# Designing a minibinder against an Archangium carrier domain

The target was a carrier domain-containing protein from Archangium, and the sequence used may represent one domain of it.

Target sequence: MDRNQFEDRLLTFIRKLCVENGITADIGRDTALFENRLINSMRIIDLMGFIESELSIEVPEDKLTMNFFRTPRVISDTFCPLGGDAKA

Its binding site combined a largely hydrophobic helical surface with neighboring loops and several acidic side chains. The binder was a helical miniprotein of 68 residues.

Starting binder: SPLAREVAALERPLPPAKRRRFQRRWGRFAFLARQIFRWDIEHQGITEEEGARAFAEKKREFLRRALQ

Computed backbone of the complex, before any changes:
């Protein structure tokens, strides 16, 4: 799955999570997800599940920090390369 | 609490291999979620009690998906 395709699906998923939680926001690839309260401690669990399912990866332990999830661009830049590996 | 008991009841009867797989996956997701939970308390005004309940509810949801 190419990076642009994944990022589009990721944005759609985040918008869906926001709607399900009564949040209206204009979300782009550089939107700060935590600072704008779009992703919190509960929605990150759903987001992790989405990332692992869409890319067929397991998020590695060294990527289990908030910084790697701050924007849709950071997420796709960090994790899309992992989906191209044999282990993914 | 009734929710905590329900979560334990869903987890306890899992075959050992499935239980280890669930615990490993949940542990990774919860590790990140706990970091963000501290941030949520500081910036979003949720209480520790509200957070603990939300974690238990999410774990229940996660277990139910794993049992399907």
């Amino acid at each position: 799955m190419d990076r642009n395709q994944f990022e589009d699906r990721l944005l759609t998923f985040i918008r869906k999570l926001c709607v399900e939680n009564g949040i209206t926001a204009d979300i782009g690839r550089d939107t700060a997800l935590f600072e704008n309260r779009l992703i919190n401690s509960m929605r990150i669990i759903d987001l992790m599940g989405f990332i692992e399912s869409e890319l067929s990866i397991e998020v590695p332990e060294d990527k289990l920090t908030m910084n790697f999830f701050r924007t849709p661009r950071v997420i796709s830049d960090t994790f899309c390369p992992l989906g191209g590996d044999a282990k993914a | 609490s009734p929710l905590a008991r329900e979560v334990a009841a869903l987890e306890r009867p899992l075959p050992p291999a499935k239980r280890r797989r669930f615990q490993r996956r949940w542990g990774r997701f919860a590790f990140l979620a706990r970091q963000i939970f501290r941030w949520d308390i500081e910036h979003q005004g949720i209480t520790e009690e509200e957070g603990a309940r939300a974690f238990a509810e999410k774990k229940r949801e996660f277990l139910r998906r794993a049992l399907q």

In the starting model, binder helix 2 laid F29, L32, A33 and I36 across a surface that included target I44, I45 and M48. Binder R25 and R28 formed salt bridges with target E52, while helix 3 met target M42, I45 and D46.

Every structure and effect on binding described here was computed rather than measured. Each mutant was made from the best design so far and compared with it. Residues belong to the binder unless identified as the target's.

## 1. F29→Y

With F29→Y, predicted binding was essentially unchanged. F29, in helix 2, lay against target I45, M48, G49 and E52. Tyrosine kept these contacts and added a hydrogen bond to target E52, but R25 lost its salt bridge to that glutamate and R28 lost its hydrogen bond to the backbone of target V59. The gain and losses may have cancelled, and the starting design was retained.

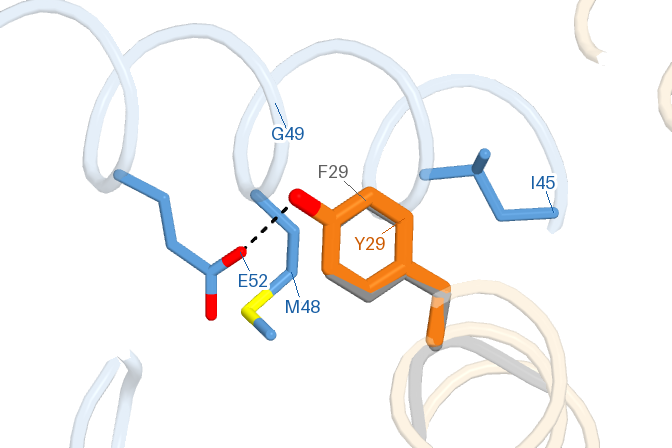
F29→Y beside target I45, M48, G49 and E52, with the old side chain in gray, the new one in orange and target residues in blue. These views use one predicted model apiece and draw its polar contacts as dashes; the text follows the consensus of the predictions, so the two can differ.

## 2. F29→N

F29→N was predicted to destabilize the complex. Asparagine still reached target I45 and M48 but no longer met target G49 or E52. Elsewhere, L32 and D40 lost contacts while Q35 and F55 gained some. Since tyrosine had been tolerated, this position probably benefited from a broad aromatic face, which a small amide cannot supply. F29 stayed.

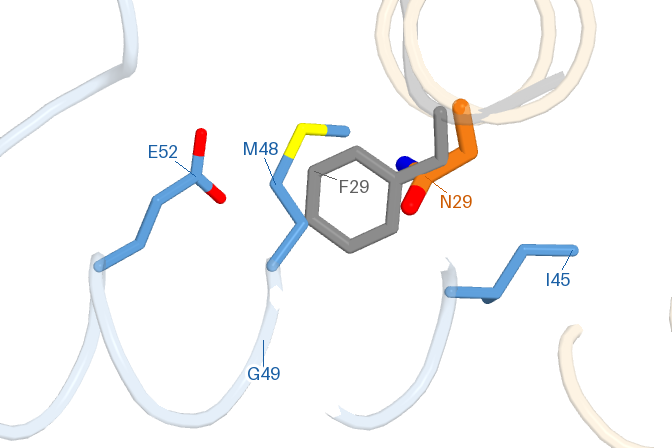
F29→N with target I45, M48, G49 and E52.

## 3. F37→L

The modelled interaction got stronger with F37→L. At this helix 2 position, phenylalanine had only grazed target S41, whereas leucine settled against it. A smaller, more adaptable hydrophobic side chain may have fitted beside the target loop better than a rigid ring. The mutation was carried forward.

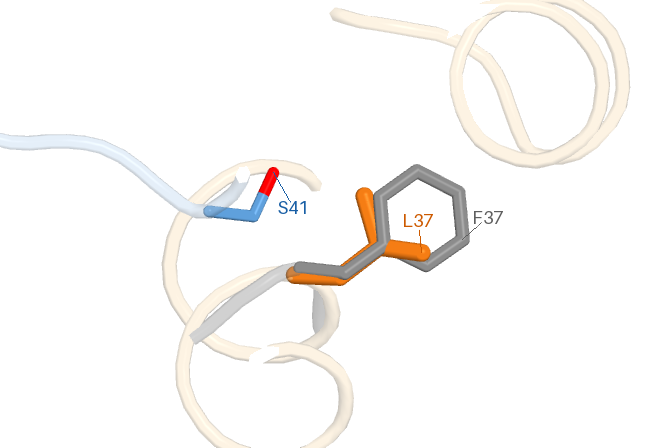
F37→L next to target S41.

## 4. R25→D and A33→L

The helix 2 double mutant R25→D and A33→L came out behind in the prediction. Aspartate gave up the salt bridge to target E52 and put a negative charge near target E58. Leucine touched target S41 instead of the alanine's partner, target I45, and both W26 and F29 lost contacts with the target helix. Charge repulsion and crowding were both plausible causes, but their effects could not be separated. Neither mutation was kept.

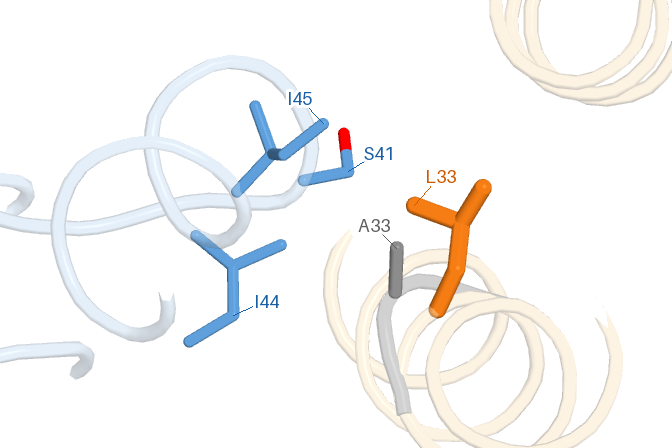
A33→L with target S41, I44 and I45.

## 5. R25→H and L37→Y

Together, R25→H and L37→Y greatly reduced predicted binding. Histidine, shorter than arginine and usually uncharged, made no lasting contact in place of the salt bridge to target E52. Tyrosine only skimmed target S41, much as phenylalanine had, and D40 lost its hydrogen bond to that serine's backbone.

The R25 salt bridge had also vanished in mutant 1 without a net penalty, so its loss may not have been the whole explanation. R25 and L37 both remained.

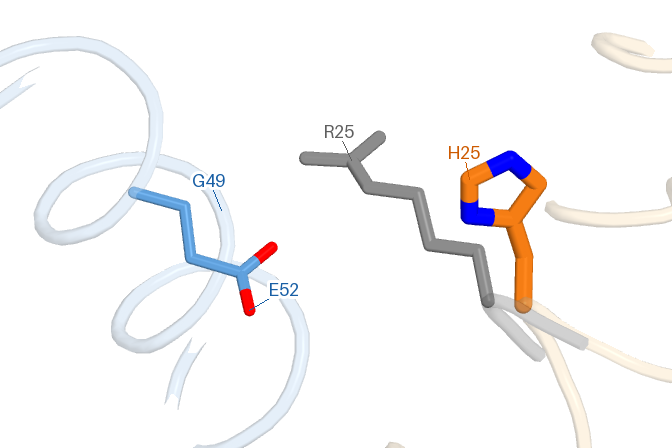
R25→H with target G49 and E52.

## 6. I36→G

I36→G made the design less likely to bind, by the model. From helix 2, isoleucine had nestled among target F34, N40, S41, I44 and M66. Glycine made only glancing contact with target S41 and M66, and neighboring L37 lost its hold on target S41. Removing the side chain probably left a gap in the interface, and glycine also tends to loosen helices. The mutant was set aside.

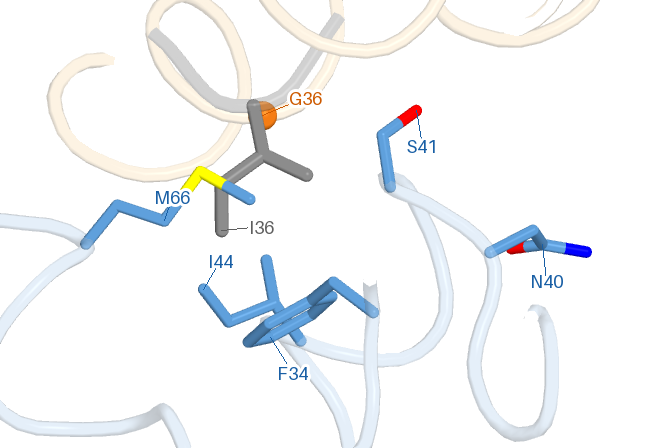
I36→G among target F34, N40, S41, I44 and M66.

## 7. L32→R

With L32→R, the modelled interaction got weaker. Leucine had occupied a mostly nonpolar pocket lined by target I44, M48, L64, T65 and F69. Arginine retained only target M48 and L64 from that set and formed a salt bridge with target E52, while the binder shifted position. The new ion pair apparently did not make up for the lost hydrophobic packing, and L32 was retained.

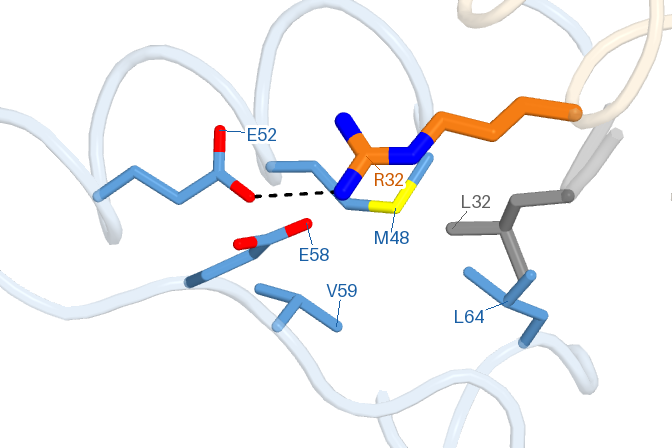
L32→R with target M48, E52, E58, V59 and L64, the old binder overlaid on the new pose.

## 8. L32→Y

L32→Y was predicted to destabilize the complex severely. Tyrosine kept the leucine's partners and even added hydrogen bonds to the backbone of target T65 and M66. Around it, however, F31 and Q35 lost their contacts with target L64, and W39 parted from target F34. The larger, more polar side chain may have been accommodated at its neighbors' expense, a reason to look beyond a mutated residue's own contacts. The mutation was dropped.

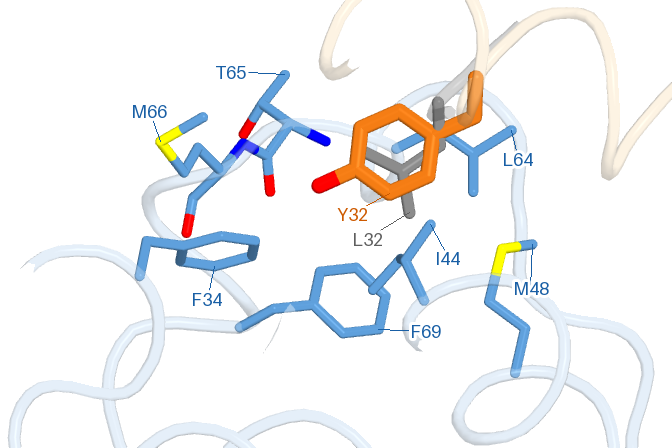
L32→Y among target F34, I44, M48, L64, T65, M66 and F69.

## 9. W39→R and D40→E

Combining W39→R with D40→E improved predicted binding. Both positions lay late in helix 2. Tryptophan had touched target F34, E35 and M66, and arginine kept only the methionine contact. Glutamate preserved the aspartate's hydrogen bonds to the backbone and side chain of target S41, and rested on that serine instead of target N40. L32 also gained contact with target M66.

The longer acid may have reached the serine more comfortably, or arginine may have suited the interface edge. Neither mutation was tested alone, and both were carried forward alongside L37.

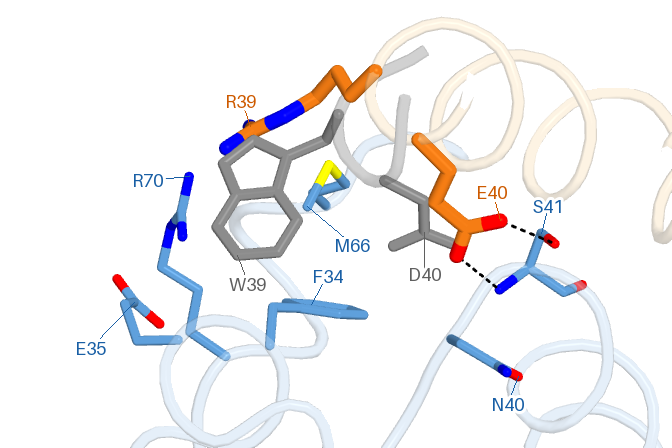
W39→R and D40→E with target F34, E35, N40, S41, M66 and R70.

## 10. R39→V and R65→S

The mutant carrying R39→V and R65→S came out about level in the prediction. Valine scarcely reached target M66, serine in helix 3 gave up a salt bridge to target D46, and L37 slipped away from target S41. That these losses had so little net effect suggested that neither arginine was essential. The best design so far stayed as it was.

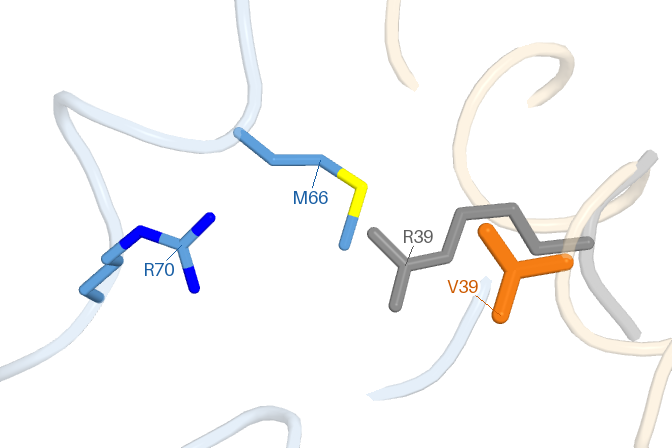
R39→V with target M66 and R70.

## 11. A54→M

After A54→M, the design was far less likely to bind, by the model. Alanine in helix 3 had sat against target M42. The mutant could not be placed reliably on the target, so its contacts offered no explanation. One possibility was that the close approach to target M42 left no room for a long side chain. A54 was kept.

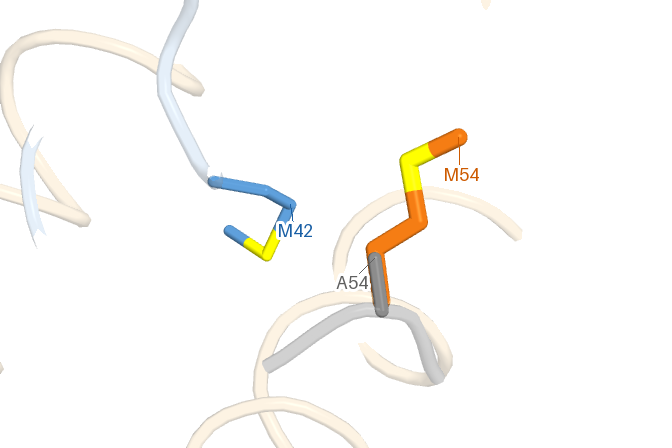
A54→M near target M42, with the mutant superimposed on the earlier design's pose.

## 12. F55→M

Predicted binding fell sharply with F55→M. Phenylalanine, also in helix 3, had leaned on target M42, but methionine found no stable partner. The binder moved, making new contacts through L32 and I36 while losing others at R25, W26 and R28. The rigid ring may have helped set the binder's orientation in a way that a flexible hydrophobic chain could not. The mutant was discarded.

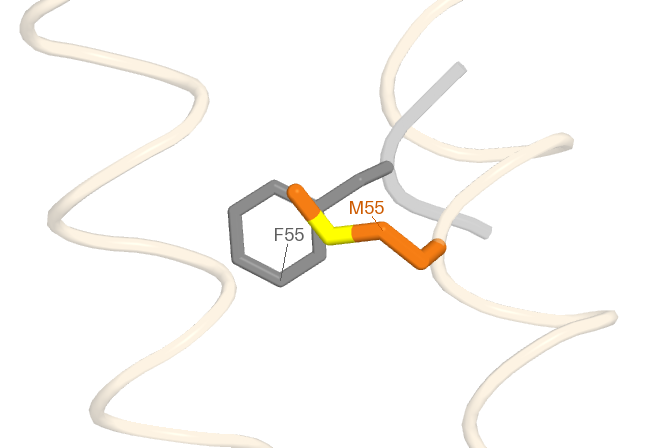
F55→M with the old binder overlaid on the new pose and no target residue near enough to draw.

## 13. A33→V

A33→V made the modelled interaction much weaker. Alanine had fitted against target I45, whereas valine merely brushed target I44. Contacts changed along helix 2: W26 left target I45, R28 lost target E52 and E58, and R21 paired with target E58.

Both larger side chains tried at position 33 lost the contact with target I45, suggesting a tight space. Valine's branching close to the backbone may have been especially awkward in a helix. Alanine stayed.

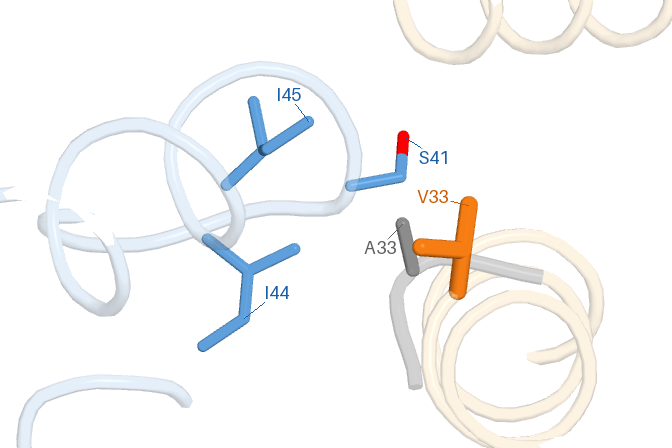
A33→V with target S41, I44 and I45.

## 14. Q44→E

Q44→E was predicted to leave the complex about as stable as before. This loop glutamine had rested against target R37, and glutamate turned the contact into a salt bridge, while L32 gained contact with target L64. Ion pairs at an interface rim often add little because water competes for both charges, which may have applied here. The mutation was not adopted.

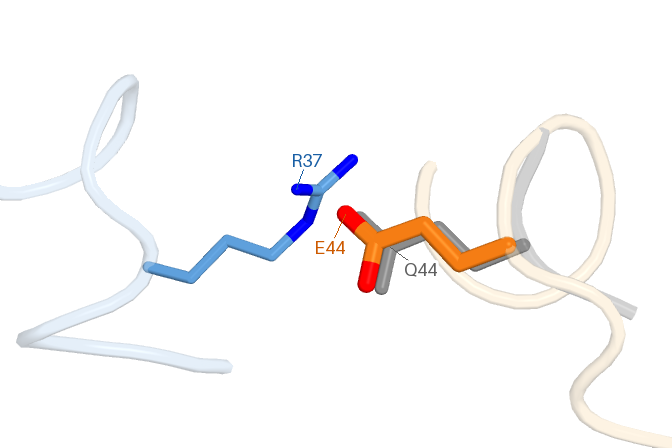
Q44→E beside target R37.

## 15. P13→R

The P13→R mutant came out ahead in the prediction. Position 13 lay in helix 1, where neither residue made sustained contact with the target. Elsewhere, a salt bridge between R24 and target E58 was lost, so the contacts did not explain the result. Replacing proline may have steadied the helix, or the added positive charge may have complemented the acidic target from a distance. The mutation was carried forward.

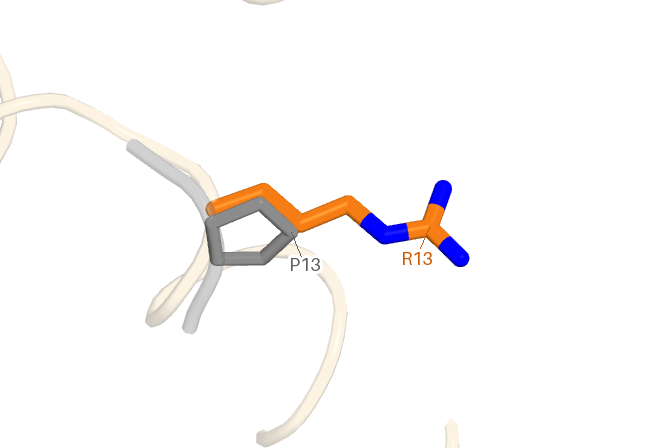
P13→R, with no target residue close enough to be shown.

## 16. F31→W and L32→H

Introducing F31→W and L32→H together was predicted to destabilize the complex greatly. In helix 2, F31 had covered target L64, and L32 had contacted target I44, M48, T65, M66 and F69. No dependable bound arrangement emerged for the mutant. A poor fit of polar histidine in that pocket would agree with the other results at position 32, although the bulkier tryptophan could also have contributed. Neither mutation was kept.

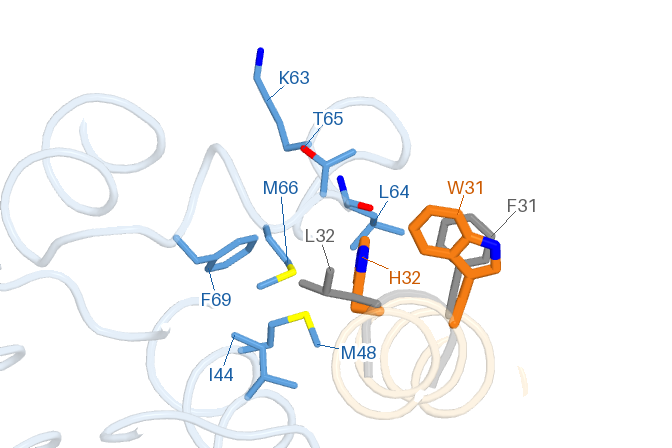
F31→W and L32→H superimposed on the earlier design's pose, with target I44, M48, K63, L64, T65, M66 and F69.

## What the predictions favored

The best design overall was mutant 15, which carried P13→R, F37→L, W39→R and D40→E. Its predicted binding was much better than that of the starting design.

Final binder: SPLAREVAALERRLPPAKRRRFQRRWGRFAFLARQILRREIEHQGITEEEGARAFAEKKREFLRRALQ

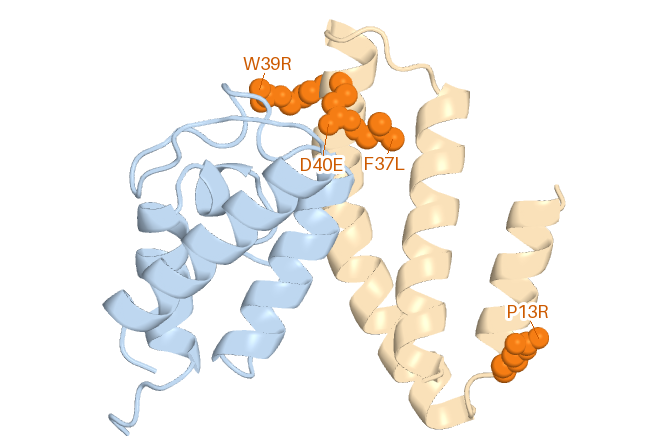
The whole final complex, with the target in pale blue, the binder in pale orange and the side chains that differ from the start as orange spheres.

Against this target, the predictions favored a closely fitted hydrophobic face on helix 2. It had an aromatic ring at position 29 over target I45 and M48, leucine at 32 in the pocket beside target F69, and isoleucine at 36 reaching target F34 and I44. Small alanines suited positions 33 and 54, facing target I45 and M42 respectively, and phenylalanine was preferred to methionine at 55.

Around this core, the model favored leucine at 37 against target S41, with a hydrogen-bonding glutamate at 40 that was tested only together with arginine at 39. Arginines at 25 and 28 complemented target E52, and arginine was preferred to proline at 13, away from the interface.

The predictions argued against polar or charged replacements at 32, extra bulk at 33 or 54, and trimming the side chains at 29 or 36. An added hydrogen bond or salt bridge was not enough to improve predicted binding at 29, 32 or 44, so the model favored preserving the fit of the hydrophobic core over adding polar contacts.